A protein surface rich in charges and amides poses a chemical problem: these groups are already well served by water, so a binder must replace the hydrogen bonds it displaces while covering the scattered apolar side chains among them. The target here, the late competence development protein ComFB from Methylococcaceae, offered such a mixture, and the binder was a nanobody. All structures and binding effects described below were computed, and none was measured.

Target sequence: MSNINNYYERLVVDQLWSMAQKSKEPLPQDFIDDVACLALNRLPACYVRSMVDKSSYITDQAYQEMENAVAEAINQAIEQVRLNPRGQRD

Starting nanobody: QVQLVESGGGLVQAGGSLRLSCAASGNISSYTKVGWYRQTPGSQRELVATIYLNYNGYAGNTNYVDSVKGRFTISGDNAKNTVYLQMSSLKPEDTAVYYCNLDDLLNIDSDDYDYWGQGTQVTVSS

A model of the two together, with the target as the first chain:
């Protein structure tokens, strides 16, 4: 399965990386991982054979909508992690 | 520390409009949930509207209490660290003190993650 990728996974990782760089204090890796899992489970599957090909053919508007959907999923995931401490989620 | 300053309240006739502003200052993360709440004497604070402000200035999902849907609009200006509540078709039952609340979503030490303003009075005359 070396050529099958989830396009939303890349977007989630990119936004979480940016979030971690802008945080006032270092974020625990368990928090980041929990948020990533919860956010991806809120997003539809988007499997592609090439990340480059997918990025080439979507419109700027469609890309922006995907970015917005990822941001919303991450917001929901963060709130869920806060309400349900480590050990009871997934 | 984060400070919130509300403005834009006042007296207006029924059917009129007001725009409330909530200016935030201090050490704020790039991931916040901002809300407007209102309170009349003898009642608990009621959520009016919320907006997420995060990741490179994306304005996220908004939410409204049913009684204000279609009349109120929440929006944000990340360059000014300011959230607005545009209030239209105002009714006497909208009379209240309006409070801004900011939840810093990345403050995972749970005891001090939200902040409140002092409130601004909105009075709608019949």
């Amino acid at each position: 399965m070396s050529n099958i990728n989830n396009y939303y996974e890349r977007l989630v990782v990119d936004q979480l990386w940016s979030m971690a760089q802008k945080s006032k204090e270092p974020l625990p890796q368990d928090f980041i991982d929990d948020v990533a899992c919860l956010a991806l489970n809120r997003l539809p599957a988007c499997y592609v054979r090439s990340m480059v090909d997918k990025s080439s053919y979507i419109t700027d508007q469609a890309y922006q909508e995907m970015e917005n959907a990822v941001a919303e999923a991450i917001n929901q995931a963060i709130e869920q992690v806060r309400l349900n401490p480590r050990g009871q989620r997934d | 520390q984060v400070q919130l300053v509300e403005s834009g309240g006042g007296l207006v006739q029924a059917g009129g409009s007001l725009r409330l502003s909530c200016a935030a200052s201090g050490n704020i993360s790039s991931y916040t949930k901002v809300g407007w709440y209102r309170q009349t004497p003898g009642s608990q604070r009621e959520l009016v509207a919320t907006i997420y402000l995060n990741y490179n200035g994306y304005a996220g999902n908004t939410n409204y209490v049913d009684s204000v849907k279609g009349r109120f609009t929440i929006s944000g200006d990340n360059a000014k660290n300011t959230v607005y509540l545009q209030m239209s078709s105002l009714k006497p039952e909208d009379t209240a003190v309006y409070y801004c609340n900011l939840d810093d979503l990345l403050n995972i030490d749970s005891d001090d993650y939200d902040y409140w303003g002092q409130g601004t009075q909105v009075t709608v005359s019949s």

Residues were numbered sequentially along each chain, without an antibody numbering scheme. Each step mutated the nanobody that was best so far, termed the reference. The first reference, the starting design, could not be placed reliably on the target.

The first step combined lysine 33 to arginine (CDR1), tyrosine 55 to arginine (CDR2), and leucine 105 to valine and tyrosine 113 to arginine (both CDR3), and gave a worse predicted binder. Neither design had a dependable pose, so contacts could not explain the difference. The mutations were discarded.

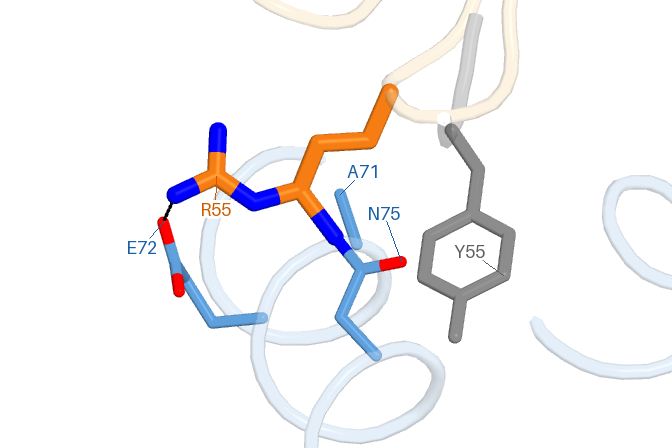
Tyrosine 55 to arginine near target Ala71, Glu72 and Asn75, with the old binder laid onto the new pose, the old side chain gray, the new one orange and target residues blue. In every panel, a dashed line is a polar contact in that particular model; some don't hold up in repeat predictions, and the text doesn't count them.

After serine 30 to alanine and tyrosine 31 to arginine, both in CDR1, the predicted affinity was higher. A credible pose emerged, in which Arg31 hydrogen-bonded to target Gln15 and Asn75 and lay against Met19, while Ala30 grazed target Lys22. Arginine plausibly suited this spot because its tip donates hydrogen bonds to amides and its stem can cover apolar atoms, although its effect was not separated from that of Ala30. This design became the reference.

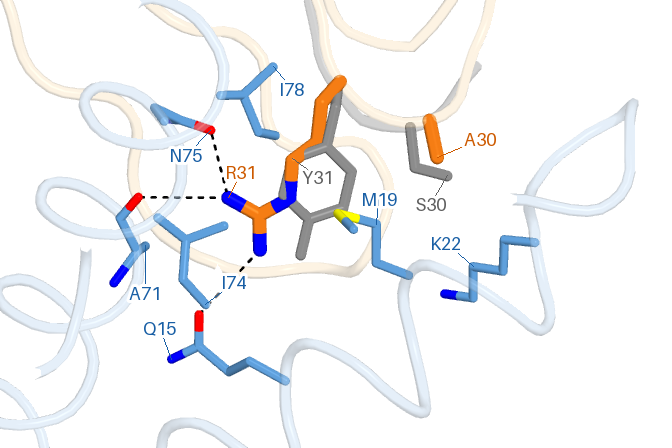
Tyrosine 31 to arginine and serine 30 to alanine, with target Gln15, Met19, Lys22 and Asn75.

Arginine 31 to tyrosine with asparagine 56 to proline (CDR2) sent predicted binding far below the reference. The pose became uncertain. Tyrosine could probably not reproduce the hydrogen bonding of Arg31, while proline may have strained a loop where Asn56 had only brushed target Gln15, Ser18 and Lys22.

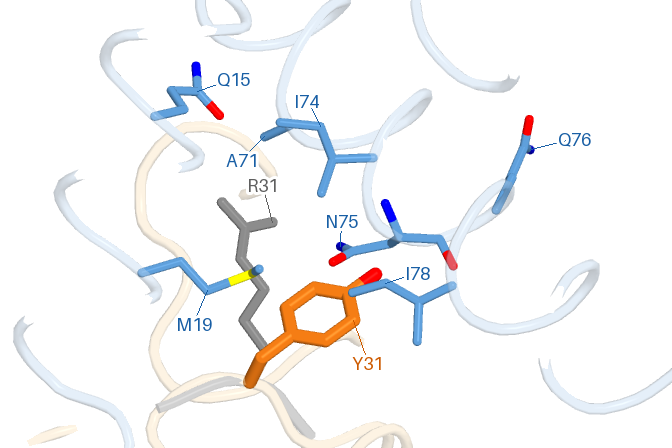
Arginine 31 to tyrosine, laid onto the earlier pose, near target Gln15, Met19 and Asn75.

Tyrosine 58 to glycine (CDR2) with leucine 105 to alanine was predicted to be highly detrimental. Tyr58 had rested on target Gln15, Glu67 and Ala71, and Leu105 on target Asn75. Both mutations removed packing surface, a likely reason that no clear binding mode remained.

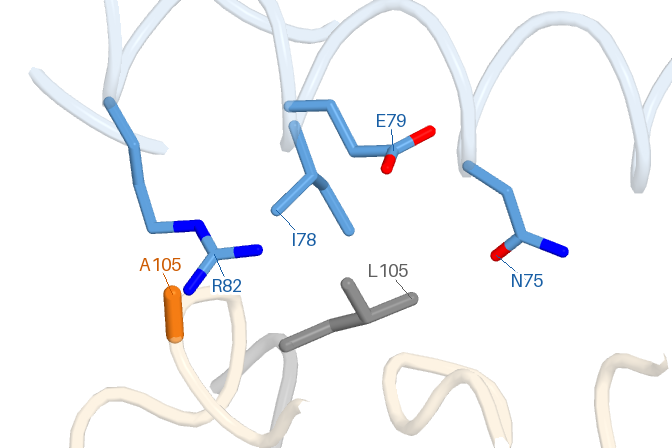
Leucine 105 to alanine, laid onto the earlier pose, beside target Asn75, Ile78, Glu79 and Arg82.

With tyrosine 52 to phenylalanine (CDR2) and leucine 105 to phenylalanine, computed binding went down. Tyr52 had packed against target Asn75 and Glu79 and hydrogen-bonded to the latter. Phenylalanine lacks the hydroxyl for such a bond, and a ring at 105 may have fitted less well than leucine. The variant's placement was unreliable.

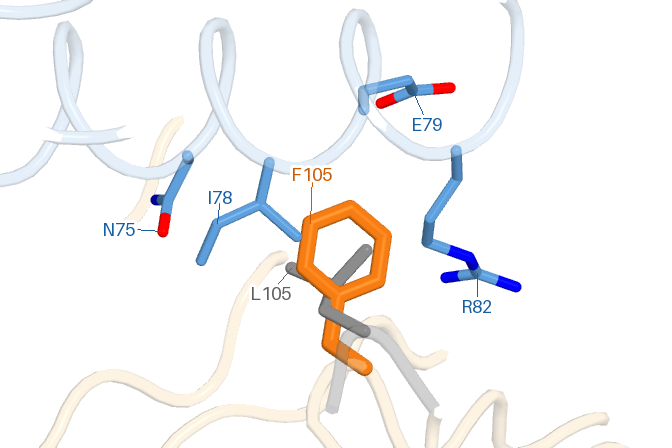
Leucine 105 to phenylalanine beside target Asn75, Ile78, Glu79 and Arg82.

Alanine 30 to aspartate with leucine 105 to phenylalanine made a worse predicted binder. Aspartate might have paired with target Lys22, but the model settled on no firm pose. The recurrence of Phe105 cast suspicion on that ring without isolating it.

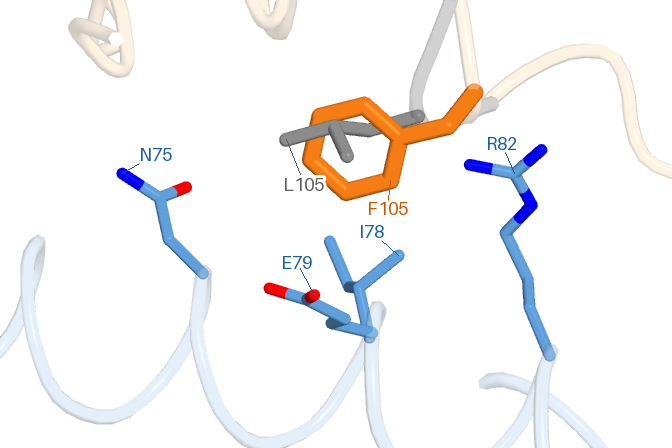
Leucine 105 to phenylalanine in this variant, with target Asn75, Ile78 and Arg82.

After alanine 30 to serine, arginine 31 to isoleucine, asparagine 56 to proline and tyrosine 58 to glycine, the expected affinity was far lower. Isoleucine could not donate the side-chain hydrogen bonds of Arg31, nor glycine supply the packing of Tyr58. Any of the mutations could have contributed to the loss of a defined pose.

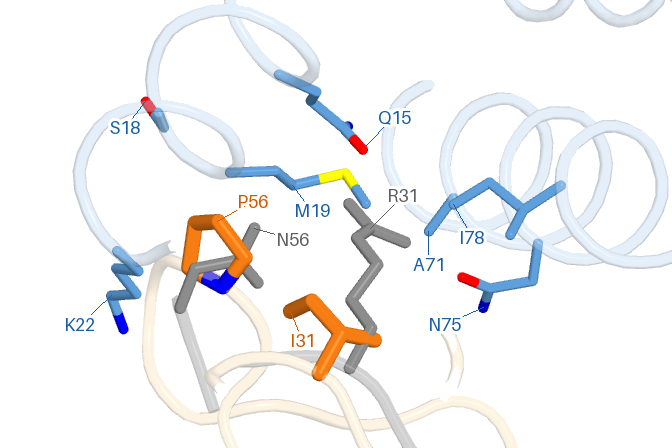
Arginine 31 to isoleucine and asparagine 56 to proline, with target Gln15, Ser18, Met19, Lys22 and Asn75.

Tyrosine 58 to arginine with leucine 106 to valine (CDR3) brought modelled binding down relative to the reference. The pose was again doubtful. Arginine, despite the nearby target Glu67, was perhaps a poor substitute for a rigid ring, and valine may have been too short to reach target Met19 as Leu106 had.

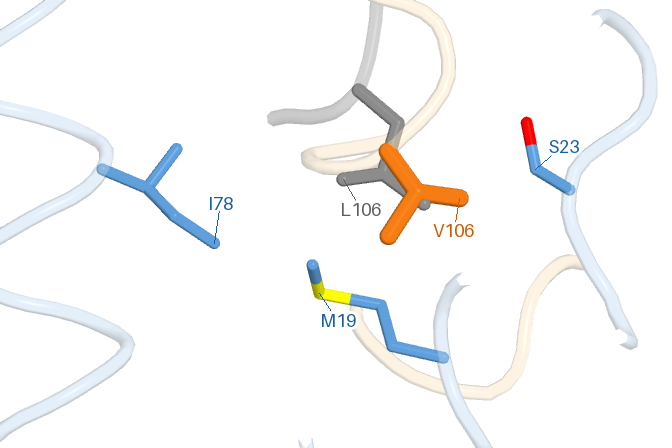
Leucine 106 to valine near target Met19, Ser23 and Ile78.

Tyrosine 52 to glycine with isoleucine 108 to glutamate (CDR3) was likely, by the calculation, to harm binding severely. Glycine removed the side chain that had engaged target Asn75 and Glu79. Glutamate put a charge where Ile108 had met the apolar target residues Pro28 and Phe31. Either could explain why the complex was no longer well defined.

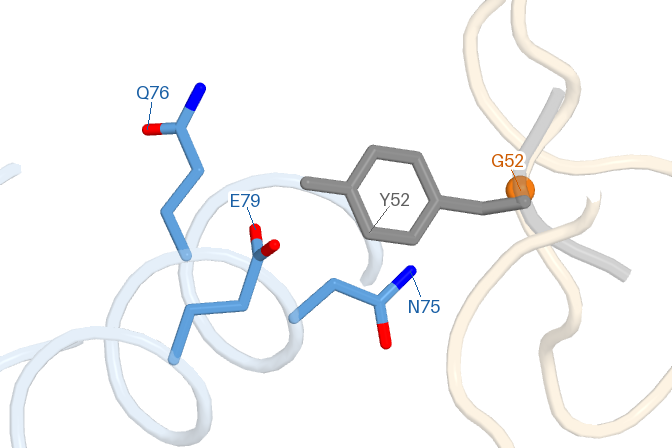
Tyrosine 52 to glycine, laid onto the earlier pose, facing target Asn75, Gln76 and Glu79.

With tyrosine 58 to glutamine and aspartate 103 to proline (CDR3), predicted binding fell steeply. No trustworthy pose survived. Asp103 had formed a salt bridge with target Arg82, albeit near the like charge of Glu79. Proline abolished that pairing and could have distorted the loop, while the ring at 58 was also lost.

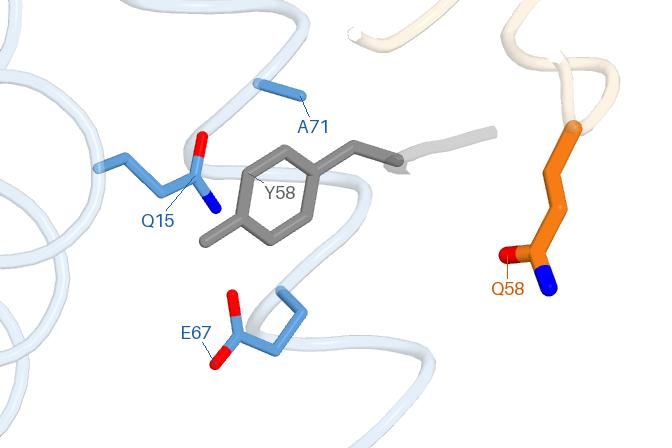
Tyrosine 58 to glutamine, laid onto the earlier pose, with target Gln15, Glu67 and Ala71.

Threonine 32 to asparagine (CDR1) with tyrosine 55 to phenylalanine produced a much worse predicted binder. It could not be positioned with confidence, a result the contacts did not explain: Thr32 had no persistent partner on the target, and Tyr55 only skimmed target Lys22.

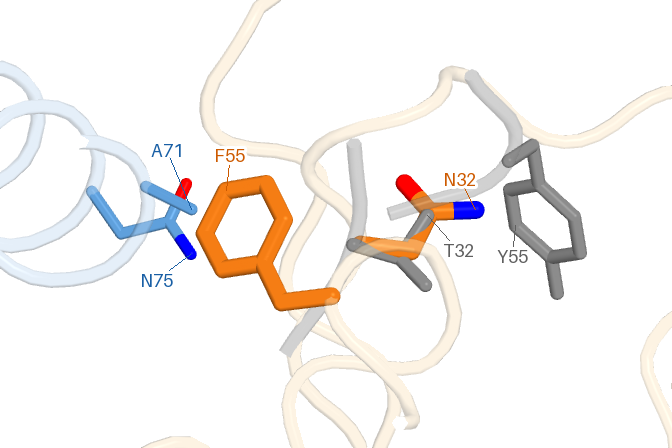
Tyrosine 55 to phenylalanine and threonine 32 to asparagine, laid onto the earlier pose, with target Ala71 and Asn75.

After tyrosine 52 to phenylalanine and tyrosine 58 to glycine, the computed affinity was much lower. The pose was unresolved, and keeping a ring at 52 evidently did not suffice when both its hydroxyl and the Tyr58 side chain were gone.

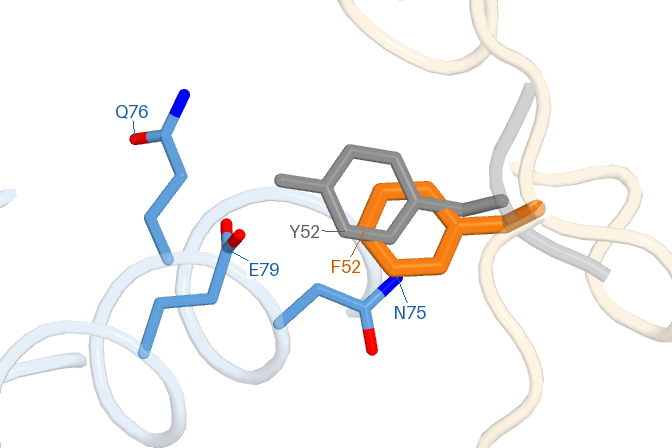
Tyrosine 52 to phenylalanine, laid onto the earlier pose, facing target Asn75, Gln76 and Glu79.

Arginine 31 to tyrosine, asparagine 56 to proline, tyrosine 58 to glycine and asparagine 107 to serine (CDR3) together left predicted binding far beneath the reference. No convincing pose was found. Asn107 had made no lasting target contact, so the losses of Arg31 and Tyr58 seemed likelier causes, with Pro56 also suspect.

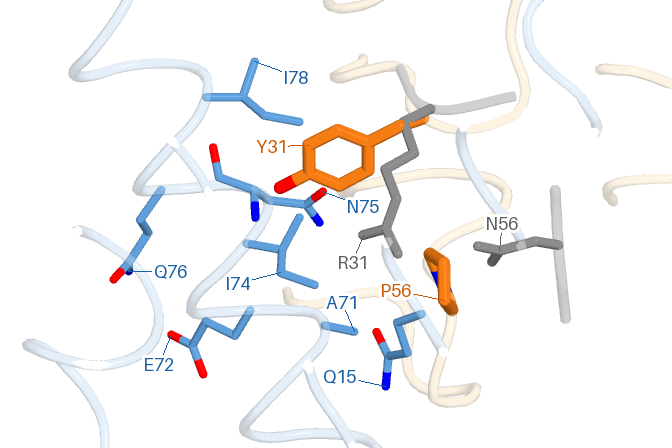
Arginine 31 to tyrosine and asparagine 56 to proline, laid onto the earlier pose, with target Gln15, Ala71 and Asn75.

The combination of tyrosine 55 to proline, leucine 106 to methionine, isoleucine 108 to valine and aspartate 114 to tyrosine (CDR3) was predicted to be beneficial. Met106, longer and more flexible than leucine, kept target Met19 and also reached Ser23. Val108 still covered target Pro28 and Phe31, Pro55 touched target Lys22 as lightly as tyrosine had, and position 114 stayed clear of the target. Elsewhere, Tyr52 gained a hydrogen bond to target Gln76, the Asp104 backbone gained one to target Arg82, and Leu105 met target Ile78. This suggested a closer overall fit, attributable to no single mutation, and the whole set entered the reference.

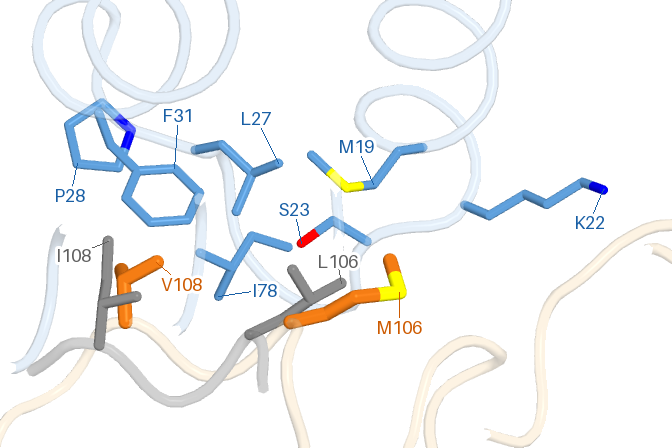
Leucine 106 to methionine and isoleucine 108 to valine, with target Met19, Ser23, Pro28 and Phe31.

With tyrosine 58 to glutamate alone, modelled binding went down. In the current reference, Tyr58 packed against target Gln15, Glu67 and Ala71 and hydrogen-bonded to Glu67, whereas Glu58 lay against target Gln64 instead. Hydrogen bonds from binder Asn56 to target Lys22 and from the binder Ala59 backbone to target Asn68 also disappeared. The ring therefore appeared to seat CDR2, and repulsion from Glu67 may have compounded its loss.

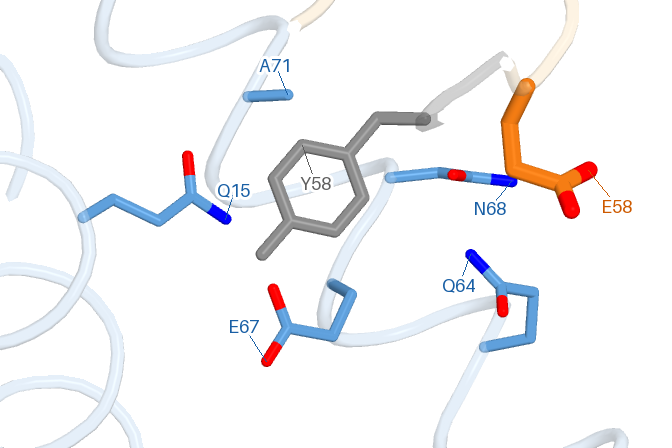
Tyrosine 58 to glutamate among target Gln15, Gln64, Glu67 and Ala71.

Proline 55 to tyrosine with tyrosine 58 to glycine yielded a far worse predicted binder. Tyr55 packed more fully against target Lys22, but Gly58 held no stable contact. The same Asn56 and Ala59 hydrogen bonds vanished, as did that between Tyr52 and target Gln76, consistent with Tyr58 supporting its neighbours. The reference was retained.

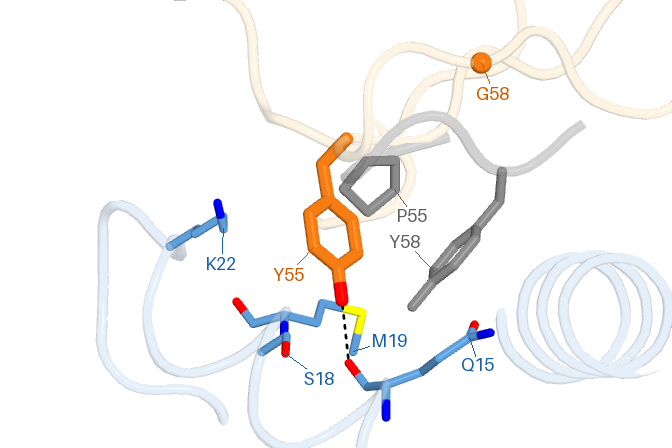
Tyrosine 58 to glycine and proline 55 to tyrosine, with the old binder laid onto the new pose, near target Gln15, Ser18, Met19 and Lys22.

After asparagine 107 to alanine, the predicted affinity was higher. Both side chains made only glancing contact with target Arg82. Binder Asn54 gained packing against target Ala71, while Val108 lost target Phe31. These shifts did not clearly explain the gain, which may have reflected the conformation of CDR3. The mutation was kept.

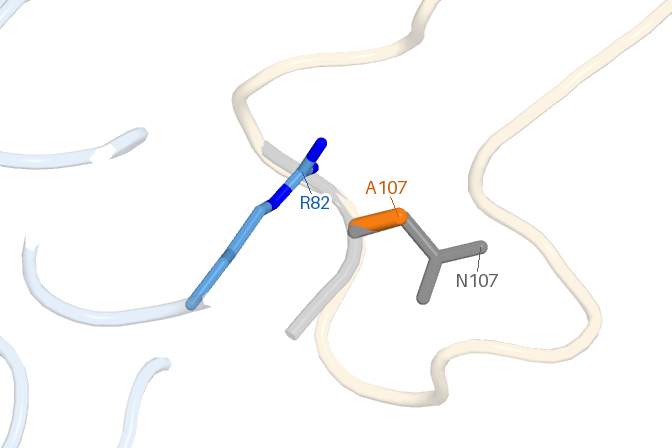
Asparagine 107 to alanine beside target Arg82.

That variant was the best overall, with a confidently modelled interface and far better predicted binding than the start. It carried the mutations to Ala30, Arg31, Pro55, Met106, Ala107, Val108 and Tyr114.

Final nanobody: QVQLVESGGGLVQAGGSLRLSCAASGNISARTKVGWYRQTPGSQRELVATIYLNPNGYAGNTNYVDSVKGRFTISGDNAKNTVYLQMSSLKPEDTAVYYCNLDDLMAVDSDDYYYWGQGTQVTVSS

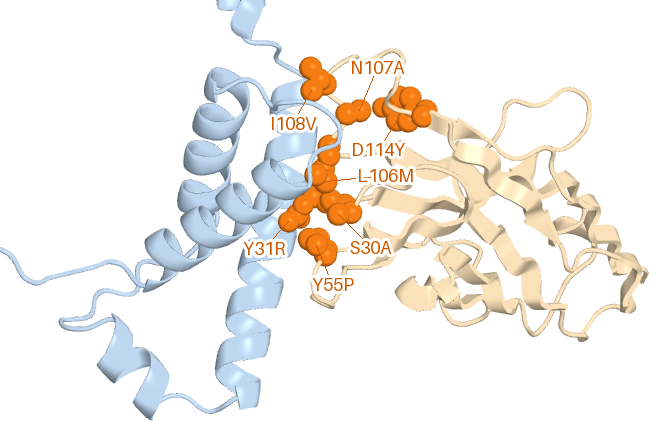
The final complex, with the target pale blue, the binder pale orange and side chains differing from the start as orange spheres.

Taken together, the predictions favored long or aromatic hydrogen-bond donors against the target's helices. In the final model, binder Arg31 bonded to target Asn75 and the Ala71 backbone while packing against Ile74, and binder Tyr52 bonded to target Gln76 and Glu79. Tyr58, the only packing residue tested by a single mutation, covered target Gln15, Glu67 and Ala71. In CDR3 the predictions favored non-aromatic, apolar side chains: Leu105 against target Asn75 and Ile78, Met106 against Met19, Lys22 and Ser23, and Val108 against Pro28, with a small alanine at 107. Salt bridges completed the interface, joining binder Lys33, Asp103 and Asp104 to target Glu79, Arg82 and Lys24, respectively.

The clearest thing to avoid was replacing Tyr58, particularly with an acid. On the weaker evidence of combined mutations, the predictions also disfavored losing Arg31 or the Tyr52 hydroxyl, shrinking or enlarging Leu105, placing a charge at 108, and introducing proline at 56 or 103.